# Nanobody design against an Lrp/AsnC family regulator

The target was an Lrp/AsnC family transcriptional regulator from a Candidatus Bathyarchaeota archaeon.

Target sequence: MFFCCCLWWVLLVFRLDDKDRRILNLLQENSRTSYTHIANELGISEATVRYRVKNLIDNGIINKFTVLLNPKKIGYSTTGILMVKIAPDHFEKTSEQISDLTEAYHVFQNTGEYNIVAVVHAHDLEHLSDLRKRVEMMPGVREVSLSAATRLIKIKTSFDL

Starting nanobody, numbered sequentially along the chain: QVQLVESGGALVQPGGSLRLSCAASGFTVGNYRSRWYRQAPGKEREWVAGMYPNSDDTSYEDSVKGRFTISRDDARNTVYLQMNSLKPEDTAVYYCNVKWYNNYWGQGTQVTVSS

A model of the two together, with the target as the first chain:
């Protein structure tokens, strides 16, 4: 009974094995990598690769296949860090408004002095200034700190497995 | 394909209850911020309730606190809105929304609270 209960929990919690990790590493390096290539690299059948990828998707390990863009080359020349202090009685509603801003690409609830932190992309500094003003006018906003990044040093979107 | 399908909207008397369902397909709903919005005739769409990714934490608009409960069944990949003590001002089309990288909306389901 004890051993059966442990196996029951393991079966309910999806776990990555070595082959899953290798598949994910190959796909993170190049998501256009064919399943035939992955199969050859791992020494397994293409059908097994398809089954494993389907399971990774179904269990929410793989969220999406997409492309990474260079923001500057598509007209988003200015990146900023938006930090907002929202009064507790307005937090839920105003955080939803911030999350719906087209300029907001990552929005986090924080434990620090600023309870919302976001990565924003704008066309230029004037656009970023306008964004600051719009956020300052939102209900319950007590403070806004918005700084522009002067240089992008590193972006890493992959996880070493 | 990513799809959200709402159901459960109905005509109900004041003080009544309804449970709305939002069935998700094409993605794991629990990995994302799940939200309910509503839009009354002639008004803007407004946020009602939310549930945080990979968490049981919930949030509510002030006018529905204590009356509405958002929940998620991960096994069915479905989000619910239990609505109790319904009032005429709750009359609206209710929309399921999931937001992470993209903004996914359902088609909406009509809730009418009227005697």
């Amino acid at each position: 009974m004890f051993f059966c209960c442990c196996l029951w929990w393991v079966l309910l919690v999806f776990r990555l094995d070595d082959k899953d990790r290798r598949i994910l590493n190959l796909l993170q390096e190049n998501s256009r990598t064919s399943y035939t290539h992955i199969a050859n690299e791992l020494g397994i059948s293409e059908a097994t690769v398809r089954y494993r990828v389907k399971n990774l998707i179904d269990n929410g390990i793989i969220n999406k296949f997409t492309v990474l863009l260079n923001p500057k080359k598509i007209g988003y020349s200015t990146t900023g860090i938006l930090m907002v202090k929202i009064a507790p009685d307005h937090f839920e509603k105003t955080s939803e408004q911030i999350s719906d801003l087209t300029e907001a690409y990552h929005v986090f609830q924080n434990t620090g002095e600023y309870n919302i932190v976001a990565v924003v992309h704008a066309h230029d500094l004037e656009h970023l200034s306008d964004l600051r003003k719009r956020v300052e006018m939102m209900p319950g906003v007590r403070e806004v700190s918005l700084s522009a990044a002067t240089r992008l040093i590193k972006i890493k979107t992959s996880f070493d497995l | 394909q990513v799809q959200l399908v709402e159901s459960g909207g109905a005509l109900v008397q004041p003080g009544g209850s309804l449970r709305l369902s939002c069935a998700a397909s094409g993605f794991t709903v629990g990995n994302y911020r799940s939200r309910w919005y509503r839009q009354a005739p002639g008004k803007e769409r407004e946020w009602v309730a939310g549930m945080y990714p990979n968490s049981d934490d919930t949030s509510y608009e002030d006018s529905v606190k204590g009356r509405f409960t958002i929940s998620r069944d991960d096994a069915r990949n479905t989000v619910y809105l239990q609505m109790n003590s319904l009032k005429p001002e709750d009359t609206a089309v209710y929309y399921c929304n999931v937001k992470w990288y993209n903004n996914y909306w359902g088609q909406g389901t009509q809730v009418t609270v009227s005697s």

Every structure and outcome described here came from a computed prediction rather than a measurement.

## The CDR loops along the target's helices and loop

Trial 1 made S59H in CDR2 and N102D in CDR3. Bearing these substitutions, the binder was predicted to bind more strongly than the starting design. Its H59 lay against target E92 and E96, where serine had reached only E92, and its D102 turned a glancing contact with target K64 into a salt bridge. Either the larger ring or the complementary charge could have helped, and both were carried forward in the running best.

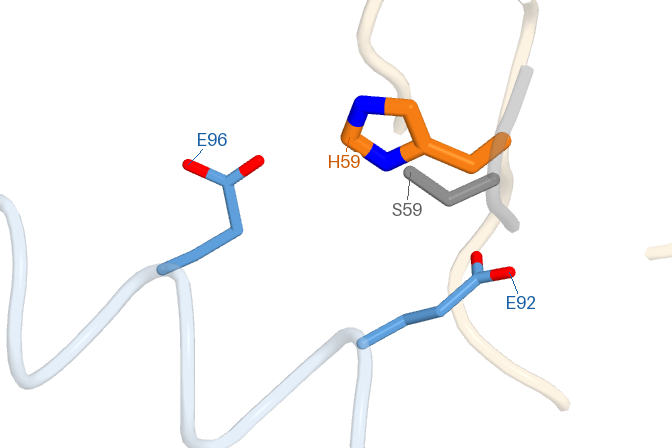
S59H beside target E92 and E96, with the old side chain gray, the new one orange and target residues blue. In every panel, a dashed line is a polar contact in that particular model; the description keeps to bonds found in a majority of the models.

Trial 2 made N31E in CDR1, and binding was expected to fall far below the running best. Binder N31 had hydrogen-bonded to the backbone of target D58 and rested on G60. The variant could not be placed reliably, perhaps because a carboxylate cannot donate a hydrogen bond and would sit near the acidic D58.

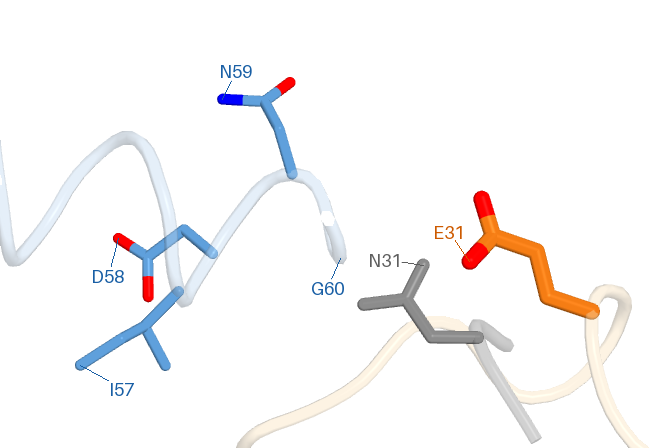
N31E with target I57, D58, N59 and G60.

Trial 3 made R35H in CDR1. In short, predicted binding was far worse. Binder R35 had formed salt bridges with target E96 and D100 and a hydrogen bond with S99, whereas histidine reached only E96. New bonds elsewhere to target E92 and E96 apparently could not replace a long, positive side chain spanning E96 and D100.

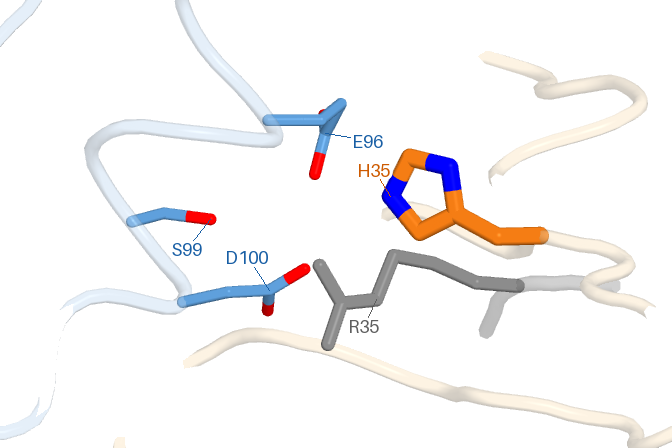
R35H with target E96, S99 and D100.

Trial 4 combined H59S, W100R and D102N. With these substitutions, the binder was predicted to bind less strongly. Its position 59 lost contact with target E96, and position 102 lost the salt bridge to K64. Binder R100 replaced tryptophan's packing against target N63 with a hydrogen bond to its backbone, but brought positive charge near K64. Exchanging attraction for repulsion there plausibly contributed.

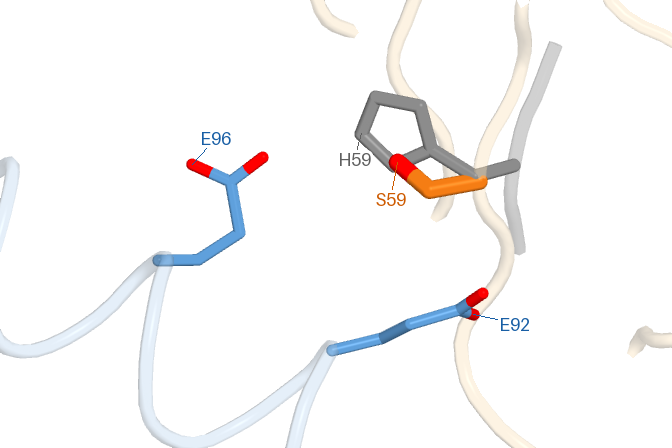
H59S with target E92 and E96.

Trial 5 paired R33W with N103D, and modelled binding dropped sharply relative to the running best. Binder W33 lay against target E96 and S99 and hydrogen-bonded to E96, but arginine's salt bridge to E96 was gone. Binder position 103 made no lasting contact in either form, so R33W was the likelier cause, though it was not tested alone.

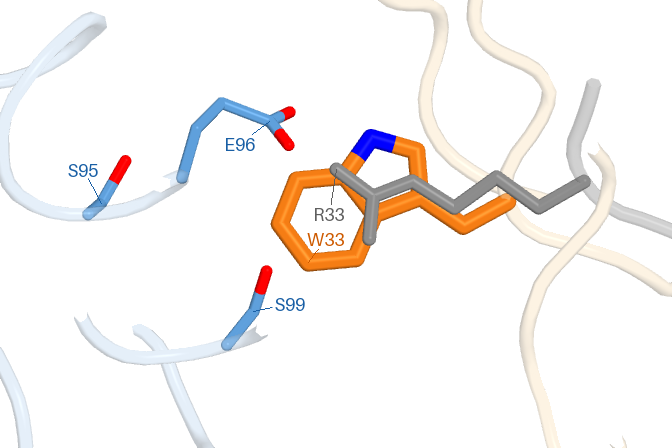
R33W with target S95, E96 and S99.

Trial 6 combined T28I, Y101K and N103K. The predicted verdict was far worse. Binder T28 had hydrogen-bonded to the backbone of target D58, Y101 had rested on target N63 and K64, and N103 had no stable partner. No dependable complex emerged. Losing threonine's hydroxyl or placing lysine near target K64 could have been responsible.

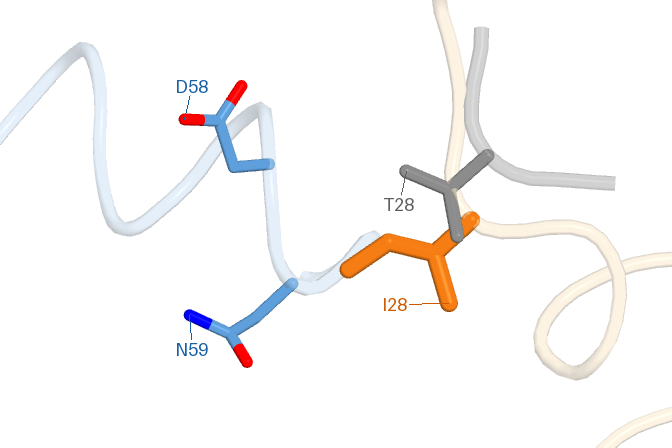
T28I with target D58 and N59.

## The acidic helix and the loop around target N63

Trial 7 made R35T. Bearing this substitution, the binder was expected to bind less strongly. Its short threonine only grazed target E96 and lost arginine's bonds to E96, S99 and D100. As with histidine, new bonds formed elsewhere without rescuing the result, again suggesting that binder position 35 needed reach and positive charge.

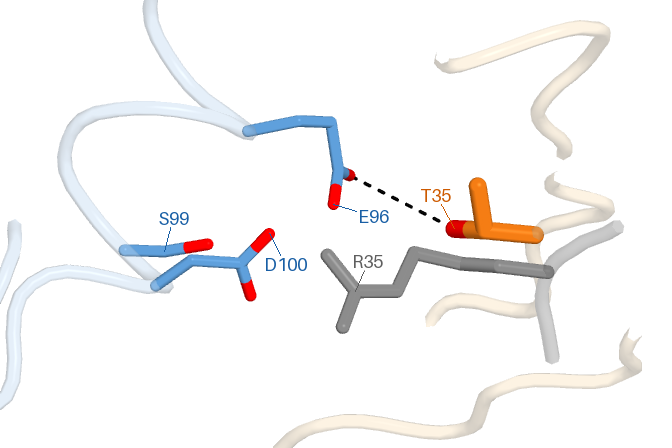
R35T with target E96, S99 and D100.

Trial 8 combined Y32T, K99E and D102Y, and computed binding decreased relative to the running best. Binder K99 had bonded to target D100 and the backbone of S99, whereas glutamate faced D100 with a like charge. Binder Y102 merely brushed target K64 in place of a salt bridge, and T32 lost tyrosine's faint contact with target I62 and N63. The two broken charge pairs offered the simplest explanation.

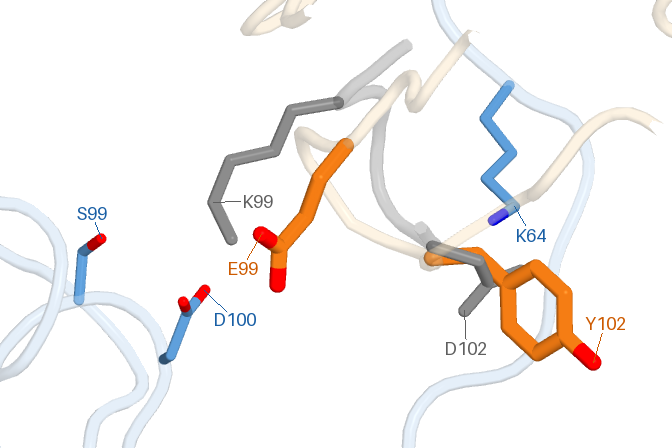
K99E and D102Y with target K64, S99 and D100.

Trial 9 paired H59S with W100N. In a word, the predicted effect was neutral, and neither was kept. Binder S59 touched target E92 but not E96, and N100 gave up tryptophan's contact with target N63. Neither ring seemed essential, although new hydrogen bonds from binder N31 may have compensated. This pointed to W100R or D102N as the problem in trial 4.

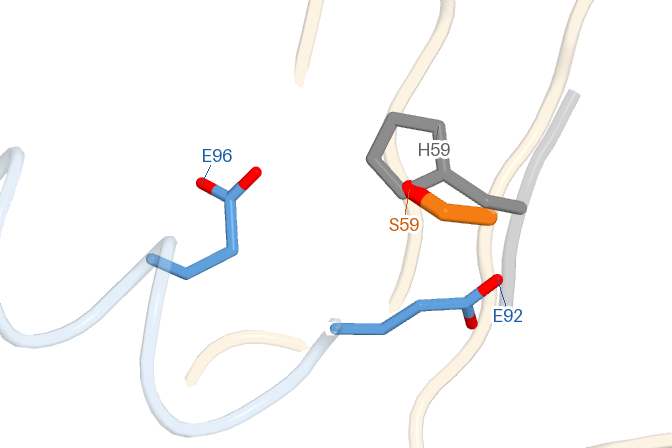
H59S with target E92 and E96.

Trial 10 made Y32R in CDR1. With this substitution, the binder was predicted to bind more strongly. Tyrosine had only skimmed target I62 and N63, while arginine hydrogen-bonded to the N63 backbone. A long, flexible donor apparently suited this loop, even though binder N31 lost its bond to target D58 and binder W100 its contact with N63. Y32R joined the running best.

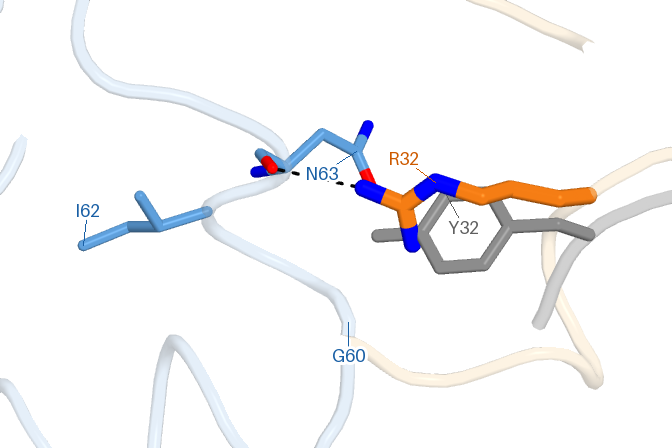
Y32R with target G60, I62 and N63.

Trial 11 paired T28N with H59S, and binding was expected to stay about level with the running best, which was retained. Binder N28 turned a faint contact into a hydrogen bond to the backbone of target D58, while S59 again lost contact with target E96. The effects may have cancelled, or both may have been small.

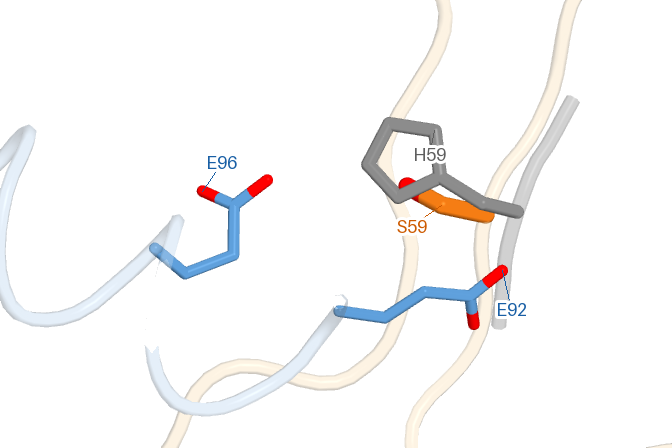
H59S with target E92 and E96.

Trial 12 combined R35K, K99I and D102Y. Put briefly, the prediction was far worse. The replaced binder residues had all formed salt bridges: R35 with target E96 and D100, K99 with target D100, and D102 with target K64. The variant found no convincing placement, possibly because all these pairs were disturbed together, so lysine at position 35 could not be judged separately.

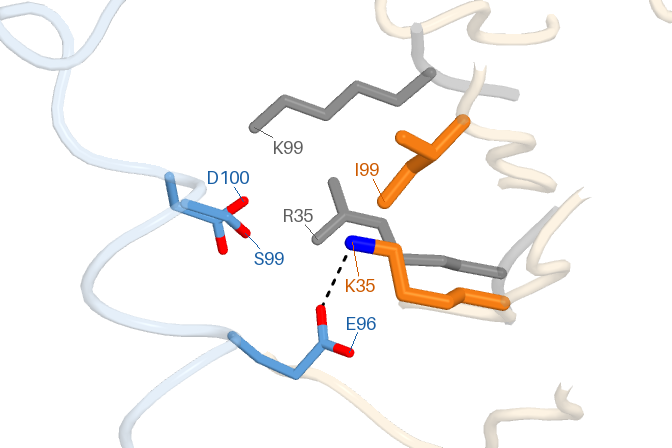
R35K and K99I with target E96, S99 and D100.

Trial 13 paired R33K with Y101L. Bearing both, the binder was predicted to bind with about unchanged strength, and neither was adopted. Its K33 preserved the salt bridge to target E96, and L101 still lay against target N63, though without tyrosine's hydrogen bond. Keeping the charge at one site and the packing at the other appeared sufficient.

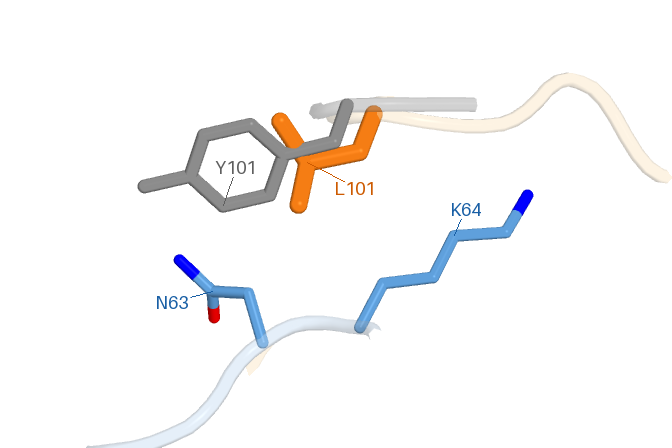
Y101L with target N63 and K64.

## The turn at target G60 and the interface edges

Trial 14 combined G30R, N31H and K99S, and binding was expected to increase over the running best. Binder N31 had by then only grazed target G60, whereas H31 hydrogen-bonded to the backbones of D58 and G60 and nestled against N59 and G60. Binder R30, like glycine, made no lasting contact. The binder's new S99 lost lysine's bonds to target S99 and D100, and its D102 lost the salt bridge to target K64. Histidine's fit may have outweighed these losses, but no variant isolated it. All three substitutions were carried forward.

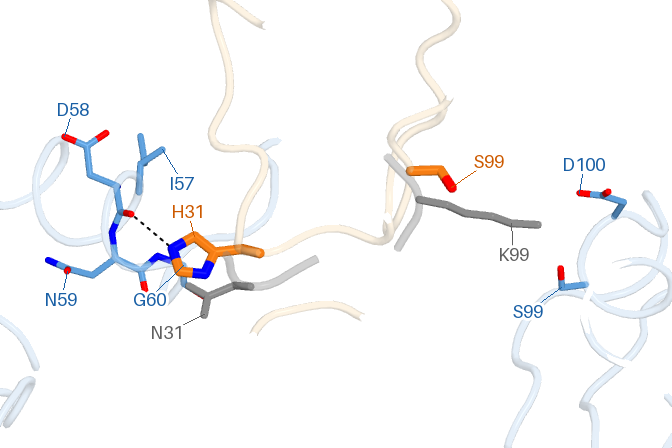
N31H and K99S with target D58, N59, G60, S99 and D100.

Trial 15 combined H31L, R33H and Y101E. In sum, modelled binding was far worse, with no trustworthy arrangement of the complex. Leucine could not reproduce H31's hydrogen bonds to the target backbone, histidine was unlikely to keep R33's salt bridge to target E96, and glutamate replaced a ring resting on target N63 and K64. Any of these could have mattered.

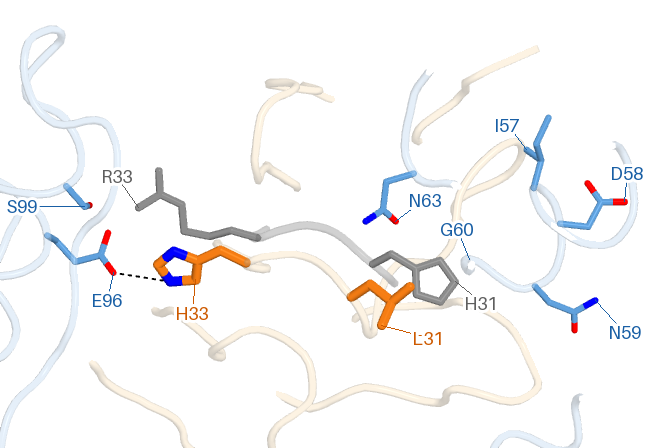
H31L and R33H with target D58, N59, G60, N63, E96 and S99.

Trial 16 paired Y52T with Y101L. Carrying these substitutions, the binder was predicted to bind far less strongly and could not be positioned with confidence. Its Y52 had only brushed target Q109, while Y101 had covered target N63 and K64. Leucine had been tolerated in trial 13, casting suspicion on Y52T, but the background had since changed. The contacts did not explain so large a loss.

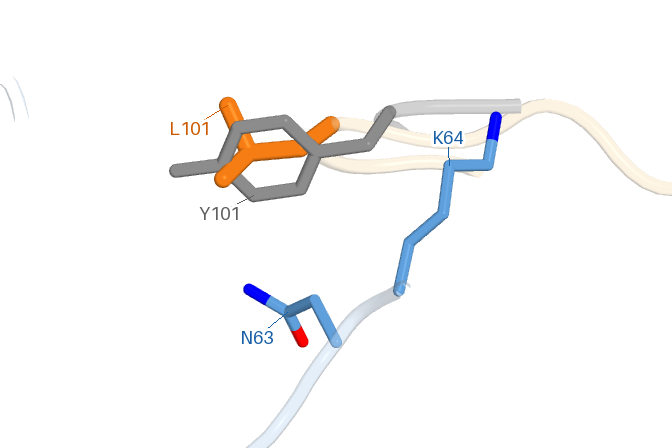
Y101L with target N63 and K64.

## The whole interface

The overall best design came from trial 14 and carried G30R, N31H, Y32R, S59H, K99S and N102D. Its predicted binding was far better than the starting design's, with moderate confidence in the modelled interface.

Final sequence: QVQLVESGGALVQPGGSLRLSCAASGFTVRHRRSRWYRQAPGKEREWVAGMYPNSDDTHYEDSVKGRFTISRDDARNTVYLQMNSLKPEDTAVYYCNVSWYDNYWGQGTQVTVSS

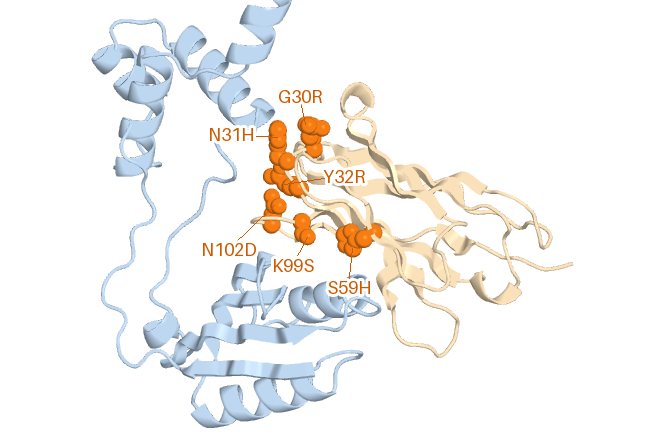
The final complex, with the target pale blue, the binder pale orange and side chains that differ from the start as orange spheres.

The predictions favored positive charge against the target's acidic helix: arginine at binder position 35 to span target E96 and D100, and arginine, or possibly lysine, at 33. Binder framework residues Y37, W47, Y60, E61 and K65 also contacted this helix but were never varied. Along target D58 to K64, the favored binder had hydrogen-bond donors, H31 and R32, and a bulky packing residue, Y101.

Binder H59 and W100 seemed replaceable, and the salt bridges from positions 99 and 102 were absent from the best design. The predictions argued against shorter, neutral residues at binder position 35 and glutamate at 31. Less directly, from combined substitutions, they argued against removing the charge at 33, shrinking Y52, or placing like charges beside target K64 or D100.